# A nanobody on the helical face of a STAS/SEC14 protein

This nanobody covers a mostly helical surface of a STAS/SEC14 domain-containing protein from Hymenobacter. The site has a hydrophobic middle, with an acidic patch on one side and arginines on the other. All structures and effects described here come from computation, not from experiment.

Target sequence: MVQRTLNSDPYLTLTYDPDHDWLYADWHGQVDSEDVMTGSVNLLNALRRAQCAKVLNNNTNLSGLWADAAIWGAEELLPKLYEAGCRYFAWVYSPETYSRLSTEIIIEHTRAGIVIRTFDDLDAAGTWLDQVQPAPQFEAHTQA

Starting nanobody: EVQLVESGGGLVQAGGSLRLSCVASGINLDDRLNAWYRQPPGNERDWVATIFREYTSYADSVKGRFTVSRDNAKNTLYLQMNSLEPEDTATYYCWDFNEDIWGQGTLVTVSS

Structure prediction before any mutation:
């Protein structure tokens, strides 16, 4: 029942939610690519501690351009998240244009097998994440 | 073999300073993402600081007191810890993102 804070990053609060069994990533502030890389590796290590398959990623309070981190994220971070057990990743967009564009770059480049779905609304993201369950590999999204 | 070896821990009075070292072998630390984490007794491992090229970032609890740095010629990561508090007591670990490896840790004890 009690949520547990898992980091003290200046731009990212990571909380394990035991009722929903997900890692909540609440990003805030004005960031550059290196800030995002720092928060993202902390997210990876928090997911390893939480041992959950779901991430609720909230960018609603985030601003800044982090395009280099998006490419790095797709190529380097997401495969490690998959290996750590992540299967569903709900991504709530920043309303800020540059941060929003950076999110689109990582989504276009991802090949990690994590089901990533984007939202403009945190409640909708949480609702979707509650409804999904780890799927057998035979129903991968990349098949037509 | 790829290894990270921390050193420089010990007992220090509150208000004191220590410098931790993390010597890498089997890899070159240049341009890598490295971090320091710490594990207080009976608690989870917490993030302390990150370094990537010239970029550094710190946990709020250590900002202004701790400085991470890297000497590429010595292939060594440093954590300078000033104005130490009893709450800083922990085993300190260095980490390399690319190889995804940890050092063995070095114990820092801060007495009141």
């Amino acid at each position: 029942m009690v949520q547990r804070t898992l980091n003290s990053d200046p731009y990212l609060t990571l909380t394990y939610d035991p009722d929903h069994d997900w890692l909540y990533a609440d990003w805030h502030g004005q960031v550059d690519s290196e800030d995002v890389m720092t928060g993202s590796v902390n997210l990876l290590n928090a997911l390893r501690r939480a041992q959950c398959a779901k991430v609720l990623n909230n960018n609603t309070n985030l601003s800044g351009l982090w395009a280099d981190a998006a490419i790095w994220g797709a190529e380097e971070l997401l495969p490690k998240l998959y290996e750590a057990g992540c299967r569903y990743f709900a991504w709530v967009y920043s309303p800020e244009t540059y941060s929003r564009l950076s999110t689109e770059i990582i989504i276009e480049h991802t090949r990690a097998g994590i089901v990533i779905r984007t939202f403009d609304d945190l409640d909708a993201a949480g609702t979707w994440l509650d409804q999904v369950q780890p799927a057998p590999q035979f129903e991968a999204h990349t098949q037509a | 073999e790829v290894q990270l070896v921390e050193s420089g821990g010990g007992l220090v009075q509150a208000g004191g300073s220590l410098r931790l070292s993390c010597v890498a072998s089997g890899i070159n630390l240049d341009d890598r993402l490295n971090a320091w984490y710490r594990q207080p007794p009976g608690n989870e491992r917490d993030w302390v600081a990150t370094i990537f090229r010239e970029y550094t970032s710190y946990a709020d609890s250590v900002k202004g007191r701790f400085t991470v740095s890297r000497d590429n010629a010595k292939n060594t990561l440093y954590l300078q810890m000033n104005s130490l508090e009893p709450e800083d007591t922990a085993t300190y670990y260095c980490w390399d993102f690319n190889e995804d490896i940890w050092g063995q840790g070095t114990l820092v004890t801060v007495s009141s």

Numbering runs sequentially along each chain rather than following an antibody scheme. At the start, the binder's L33 in CDR1 and its W95 and F97 in CDR3 gather around target V41, while CDR2 faces target E34, D35 and T38. The framework joins in, with Y37 hydrogen bonding to target N42 and N45, and E44 forming a salt bridge with target R49.

Each variant makes substitutions in the baseline, the best binder so far, and is compared with it. They carry forward only if the variant wins.

## The hydrophobic middle and its margins

The first variant puts N98W and D100W into CDR3, and predicted affinity falls sharply. In the baseline, binder N98 only grazes target K80, while binder D100 forms a salt bridge with target R48. Tryptophan adds bulk and cannot supply that negative charge. This may explain the loss, but the variant cannot be placed reliably on the target, so its contacts are unknown.

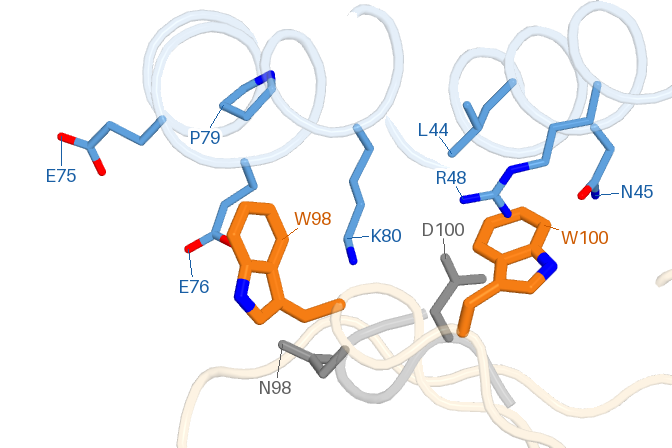
N98W and D100W near target R48, E76 and K80, with old side chains in gray, new ones in orange and target residues in blue. Throughout, dashed lines are the polar contacts of just the one model drawn; some don't hold up in repeat predictions, and the text doesn't count them.

With L33I and T50A, the modelled interface deteriorates badly. Binder L33 originally rests against target M37 and V41, and binder T50 against target T38. Isoleucine branches closer to the backbone and alanine is smaller than threonine, so either could loosen the fit. No dependable binding geometry emerges to tell them apart.

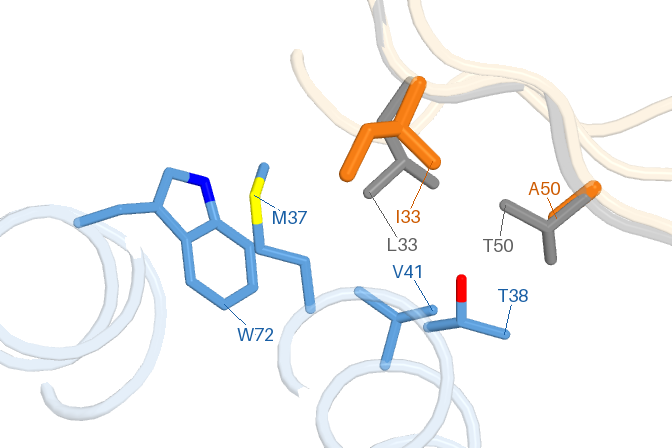
L33I and T50A, overlaid on the baseline pose beside target M37, T38 and V41.

Three leucine substitutions, F52L, Y58L and F97L, bring a large decrease in predicted affinity. The baseline's F52 lies against target E34 and M37, its Y58 skims target P10, and its F97 nestles among target V41, W72, E76, L77 and K80. Leucine is hydrophobic but lacks a broad ring face, which may matter here, although the variant's placement is uncertain.

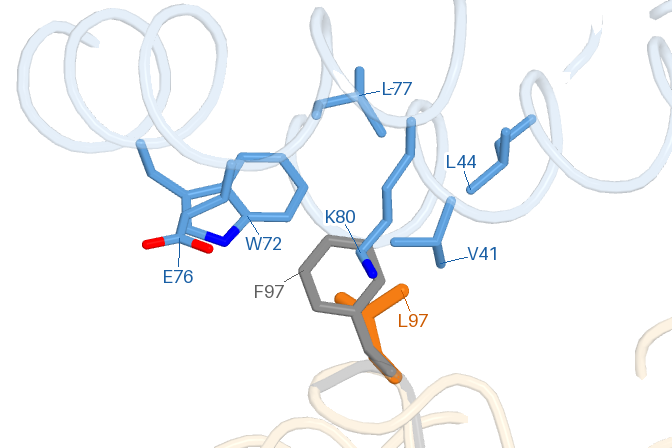
F97L, superimposed on the baseline pose among target V41, W72, L77 and K80.

Predicted affinity also falls steeply for S57M, A59S and D100G. Binder S57 and A59 make only glancing contact with target T38 and S8, respectively. Glycine removes the side chain that pairs with target R48 and makes the loop more flexible, a plausible cost that cannot be checked without a trustworthy model of the complex.

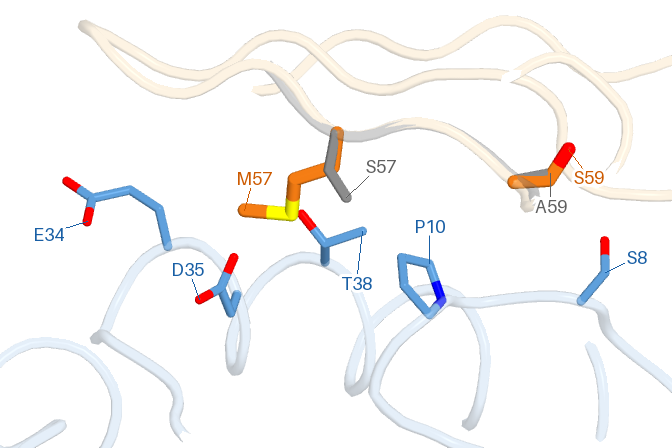
S57M and A59S, laid onto the baseline pose near target S8, P10 and T38.

Combining L33F, Y55W and Y58R makes the modelled interface deteriorate severely, leaving no clear binding arrangement. Binder Y55 had leaned on target E34 and D35, hydrogen bonding to the side chain and backbone of the latter. Tryptophan lacks its hydroxyl, phenylalanine might crowd target M37 and V41, and arginine brings a charge near target P10. Their separate effects are unknown.

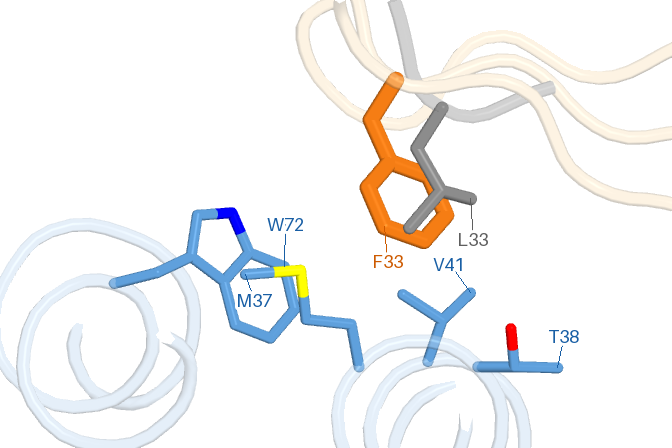
L33F beside target M37, T38, V41 and W72.

Next come Y55H, W95M and F97V, and predicted affinity decreases greatly. Histidine is shorter than the tyrosine that reaches target D35. The other substitutions strip away the binder rings that cover target V41 and extend toward W72 and L77. Lost hydrophobic coverage is a reasonable guess, though the new contacts cannot be resolved.

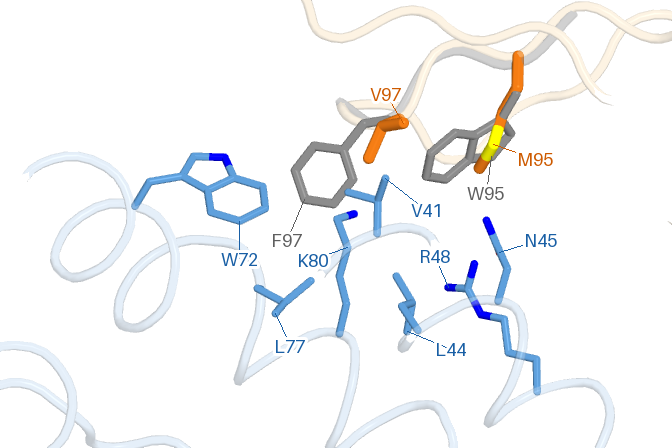
W95M and F97V, overlaid on the baseline pose near target V41, L44 and W72.

## CDR2 and the CDR3 rim

With R53G, Y55K and N98D, predicted affinity rises, and this variant becomes the baseline. Binder position 53 has no steady target contact before or after, and position 98 still just brushes target K80. The new K55 touches target E34 but gives up tyrosine's hydrogen bonds to target D35.

These contacts do not readily explain the gain. Charge matching may help, since lysine now faces the acidic patch and aspartate lies near a target lysine, but no single substitution can be credited.

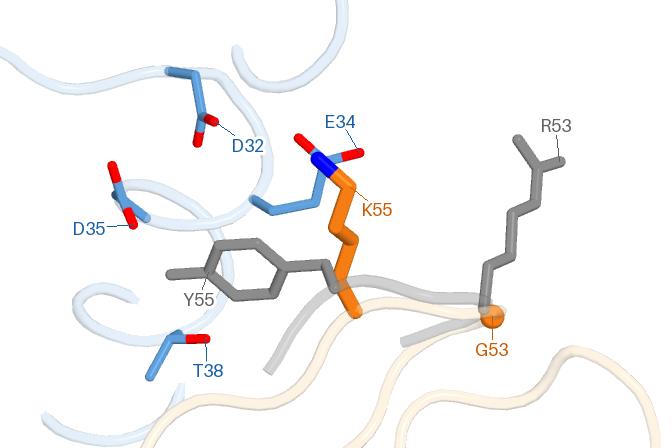
Y55K and R53G with target D32, E34, D35 and T38.

Adding S57L and D100S causes a steep fall in predicted affinity, and the binder's position becomes uncertain. Leucine needs more room than the serine that skimmed target T38. At binder position 100, serine is polar but uncharged, so losing the salt bridge to target R48 is again a suspect.

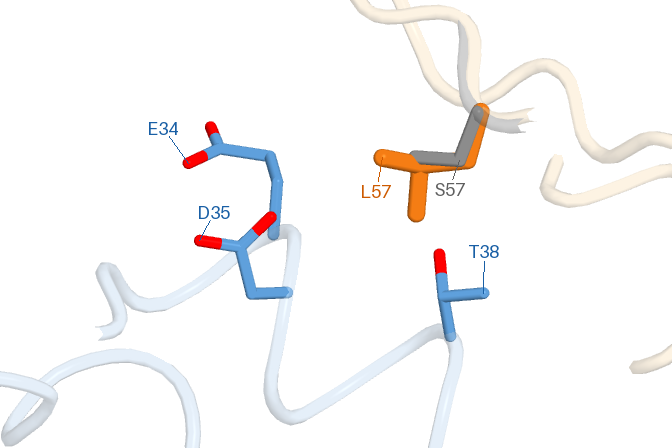
S57L, superimposed on the baseline pose near target E34, D35 and T38.

The pair S57P and D98Y improves the modelled interface greatly, and both substitutions enter the baseline. Proline sits against target T38, which serine hardly reached. Where aspartate only grazed target K80, tyrosine lies against target W72 and E76 and hydrogen bonds to W72, and a backbone hydrogen bond now links it to K80.

Elsewhere, binder L33 gains contact with target W72 and binder K55 with target D35, while binder F97 leaves target V41. Tyrosine's ring and hydroxyl seem suited to this partly polar rim, and proline may stiffen CDR2, but the credit belongs to the pair.

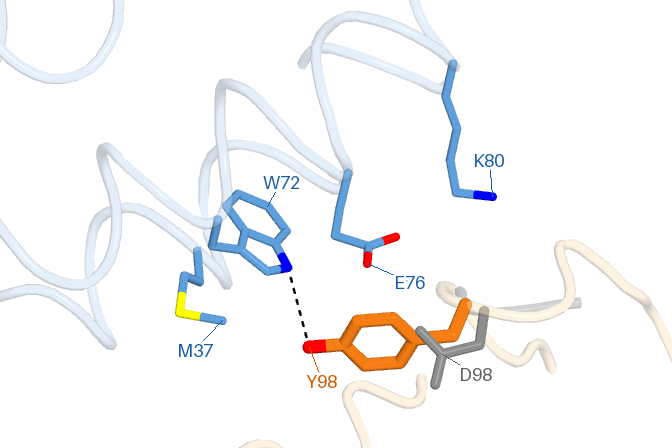
D98Y beside target W72, E76 and K80.

## The W72 region and the acidic patch

Predicted affinity decreases sharply with F97I and Y98R. In the current baseline, F97 fits among target L44, W72, E76, L77 and K80, with a backbone hydrogen bond to K80. The variant removes both neighboring rings and places a positive charge near that lysine. Either change could hurt, but no reliable complex is available to inspect.

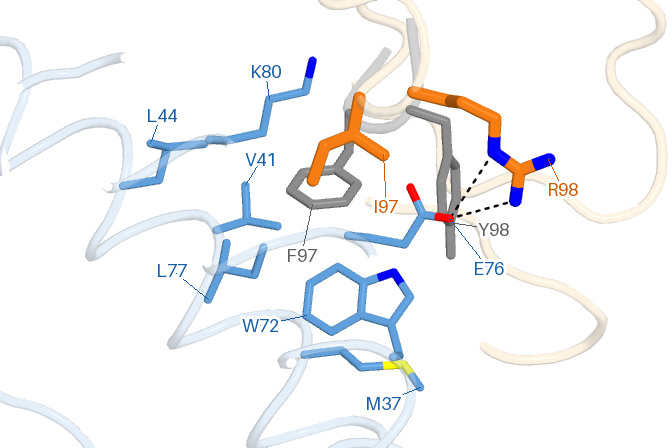
F97I and Y98R among target L44, W72, E76, L77 and K80.

For K55A, Y98N and D100T, the modelled interface deteriorates drastically. The baseline's K55 now forms salt bridges with target D32 and D35, which alanine cannot make. Asparagine offers target W72 less surface than tyrosine does. Threonine might ease repulsion from target E83, but it forfeits the charge pairing with target R48. Where this variant would sit is unclear.

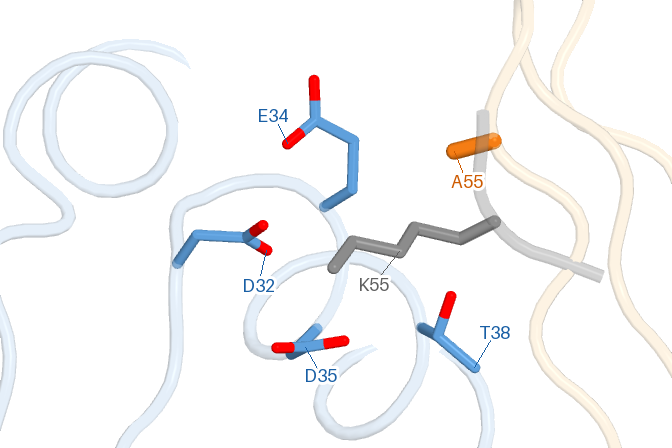
K55A near target D32, E34 and D35.

A large fall in predicted affinity follows T50P, G53S and Y98E, with no convincing bound structure. Binder T50 had contacted target T38, and binder G53 had brushed target E34. Proline may distort the binder's strand, while glutamate swaps the ring beside target W72 for a negative charge that could repel target E76.

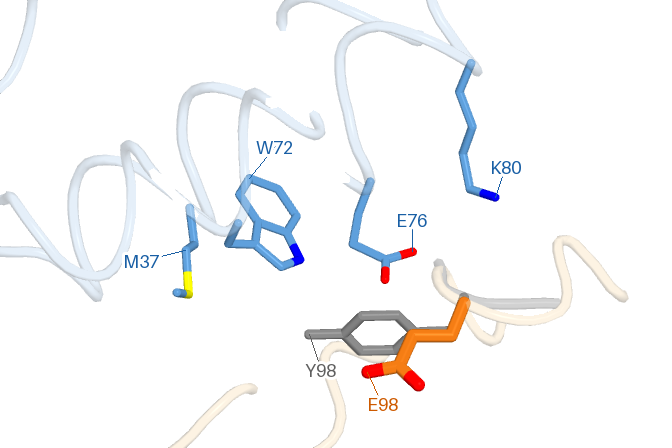
Y98E with target M37, W72, E76 and K80.

## Across the helices, from E34 to K80

When T50F, F52V and Y98G are combined, predicted affinity decreases greatly. The new F50 reaches beyond target T38 to V41 and N42, and binder V52 still touches target E34 and M37. Of tyrosine's contacts, glycine keeps only the backbone hydrogen bond to target K80.

Binder F97 regains target V41, but packing is lost between binder L33 and target W72, binder K55 and target D35, and binder W95 and target L44. The wider reach at position 50 apparently cannot offset these losses.

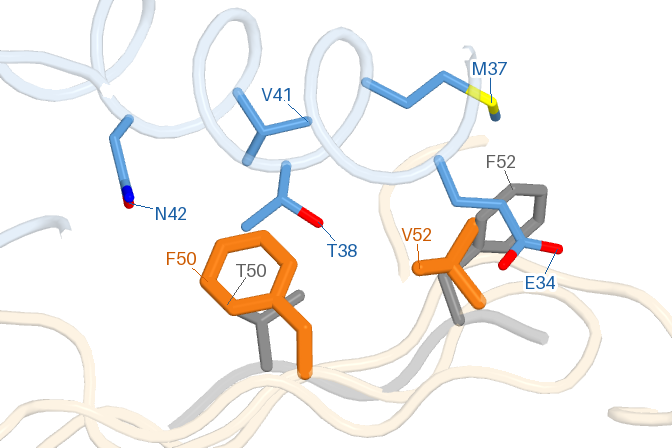
T50F and F52V beside target E34, M37, T38, V41 and N42.

With L33V, G53H and Y98H, predicted affinity falls, though less steeply. Binder H53 gains packing and a hydrogen bond with target E34. However, the shorter V33 keeps target V41 while losing T38 and W72, and binder H98 merely skims target K80. Binder F97 also loses its backbone hydrogen bond to that lysine. Thinner coverage of target W72 may outweigh the gains, which include a salt bridge from binder E44 to target R4.

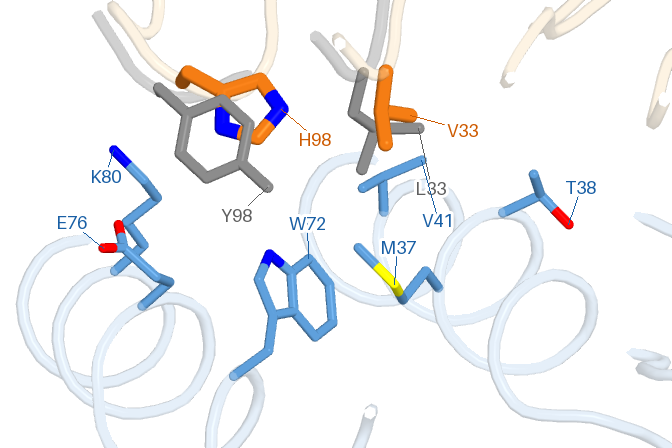
Y98H and L33V near target T38, V41, W72 and K80.

The modelled interface deteriorates heavily under Y98W and D100N. Tryptophan is aromatic but has a different shape from the tyrosine that hydrogen bonds to target W72, and no hydroxyl. Asparagine resembles aspartate but lacks the charge that suits target R48. These details may matter, though the variant's own contacts remain undetermined.

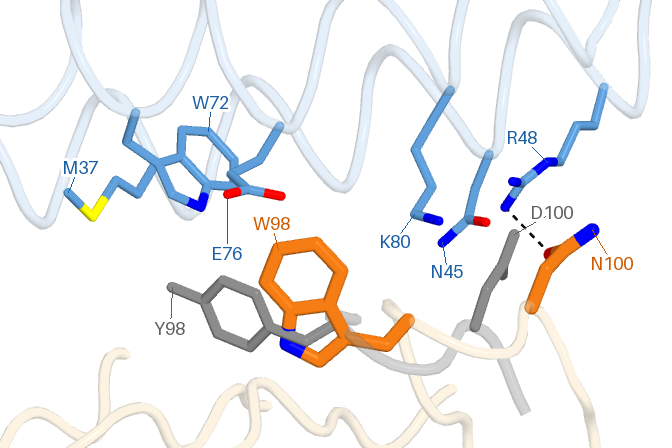
Y98W and D100N with target R48, W72, E76 and K80.

Introducing L33F, F52Q and K55S makes predicted affinity fall a long way. Binder F33 keeps target V41 and W72 but trades T38 for M37. Binder Q52 retains only target M37, and binder S55 touches target E34 without lysine's salt bridges. The framework gains contacts, including a hydrogen bond from Y37 to target N42, while binder F97 loses target L44. A poorer match to the acidic patch is one plausible cause.

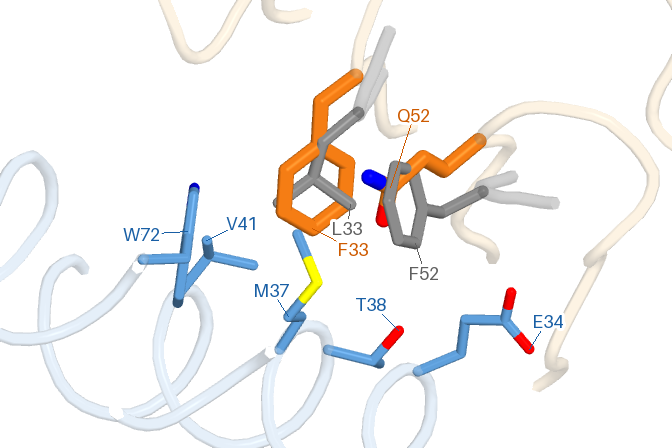
L33F and F52Q near target E34, M37, V41 and W72.

With F97L and Y98R, predicted affinity decreases steeply, and no bound arrangement can be trusted. Leucine replaces the ring lodged by target L44 and L77, and arginine replaces the tyrosine against target W72. The result echoes the F97I variant, but both contain Y98R, so neither isolates the role of position 97.

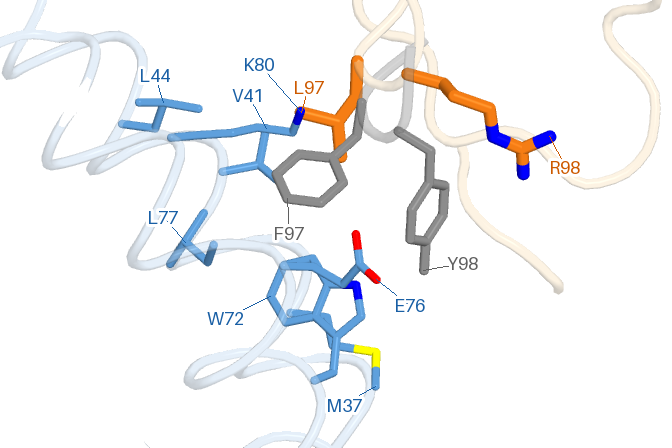
F97L and Y98R among target L44, W72, L77 and K80.

## The whole interface

The best design carries R53G, Y55K, S57P and N98Y, the last by way of aspartate. Its predicted affinity is far higher than that of the starting nanobody, although confidence in the modelled interface is only moderate.

Final nanobody: EVQLVESGGGLVQAGGSLRLSCVASGINLDDRLNAWYRQPPGNERDWVATIFGEKTPYADSVKGRFTVSRDNAKNTLYLQMNSLEPEDTATYYCWDFYEDIWGQGTLVTVSS

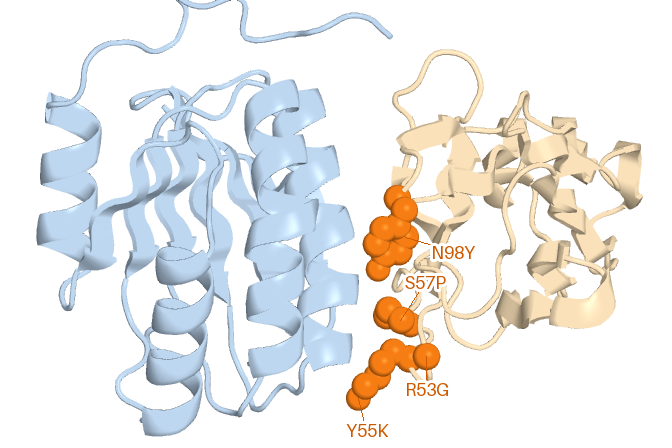
The final complex, with the target in pale blue, the binder in pale orange and side chains that differ from the start as orange spheres.

The predictions favor hydrophobic coverage of the target's V41, L44, W72 and L77, supplied by binder L33, W95 and F97. Beside these, they favor tyrosine at binder position 98, where it can both lean on target W72 and hydrogen bond to it. In CDR2, compact T50 and P57 meet target T38, and the F52 ring covers target E34 and M37.

Around the edge, the favored design matches charges: binder K55 with target D32 and D35, binder D100 with target R48, and binder E44 with target R49. Framework Y37 and W47 add aromatic contacts, though neither they nor E44 are varied here.

Because substitutions come in groups, each positional preference is an inference. With that caution, the predictions argue against removing the charge of binder D100, replacing its F52 or F97 with smaller side chains, or giving up its Y98, even in exchange for new contacts elsewhere.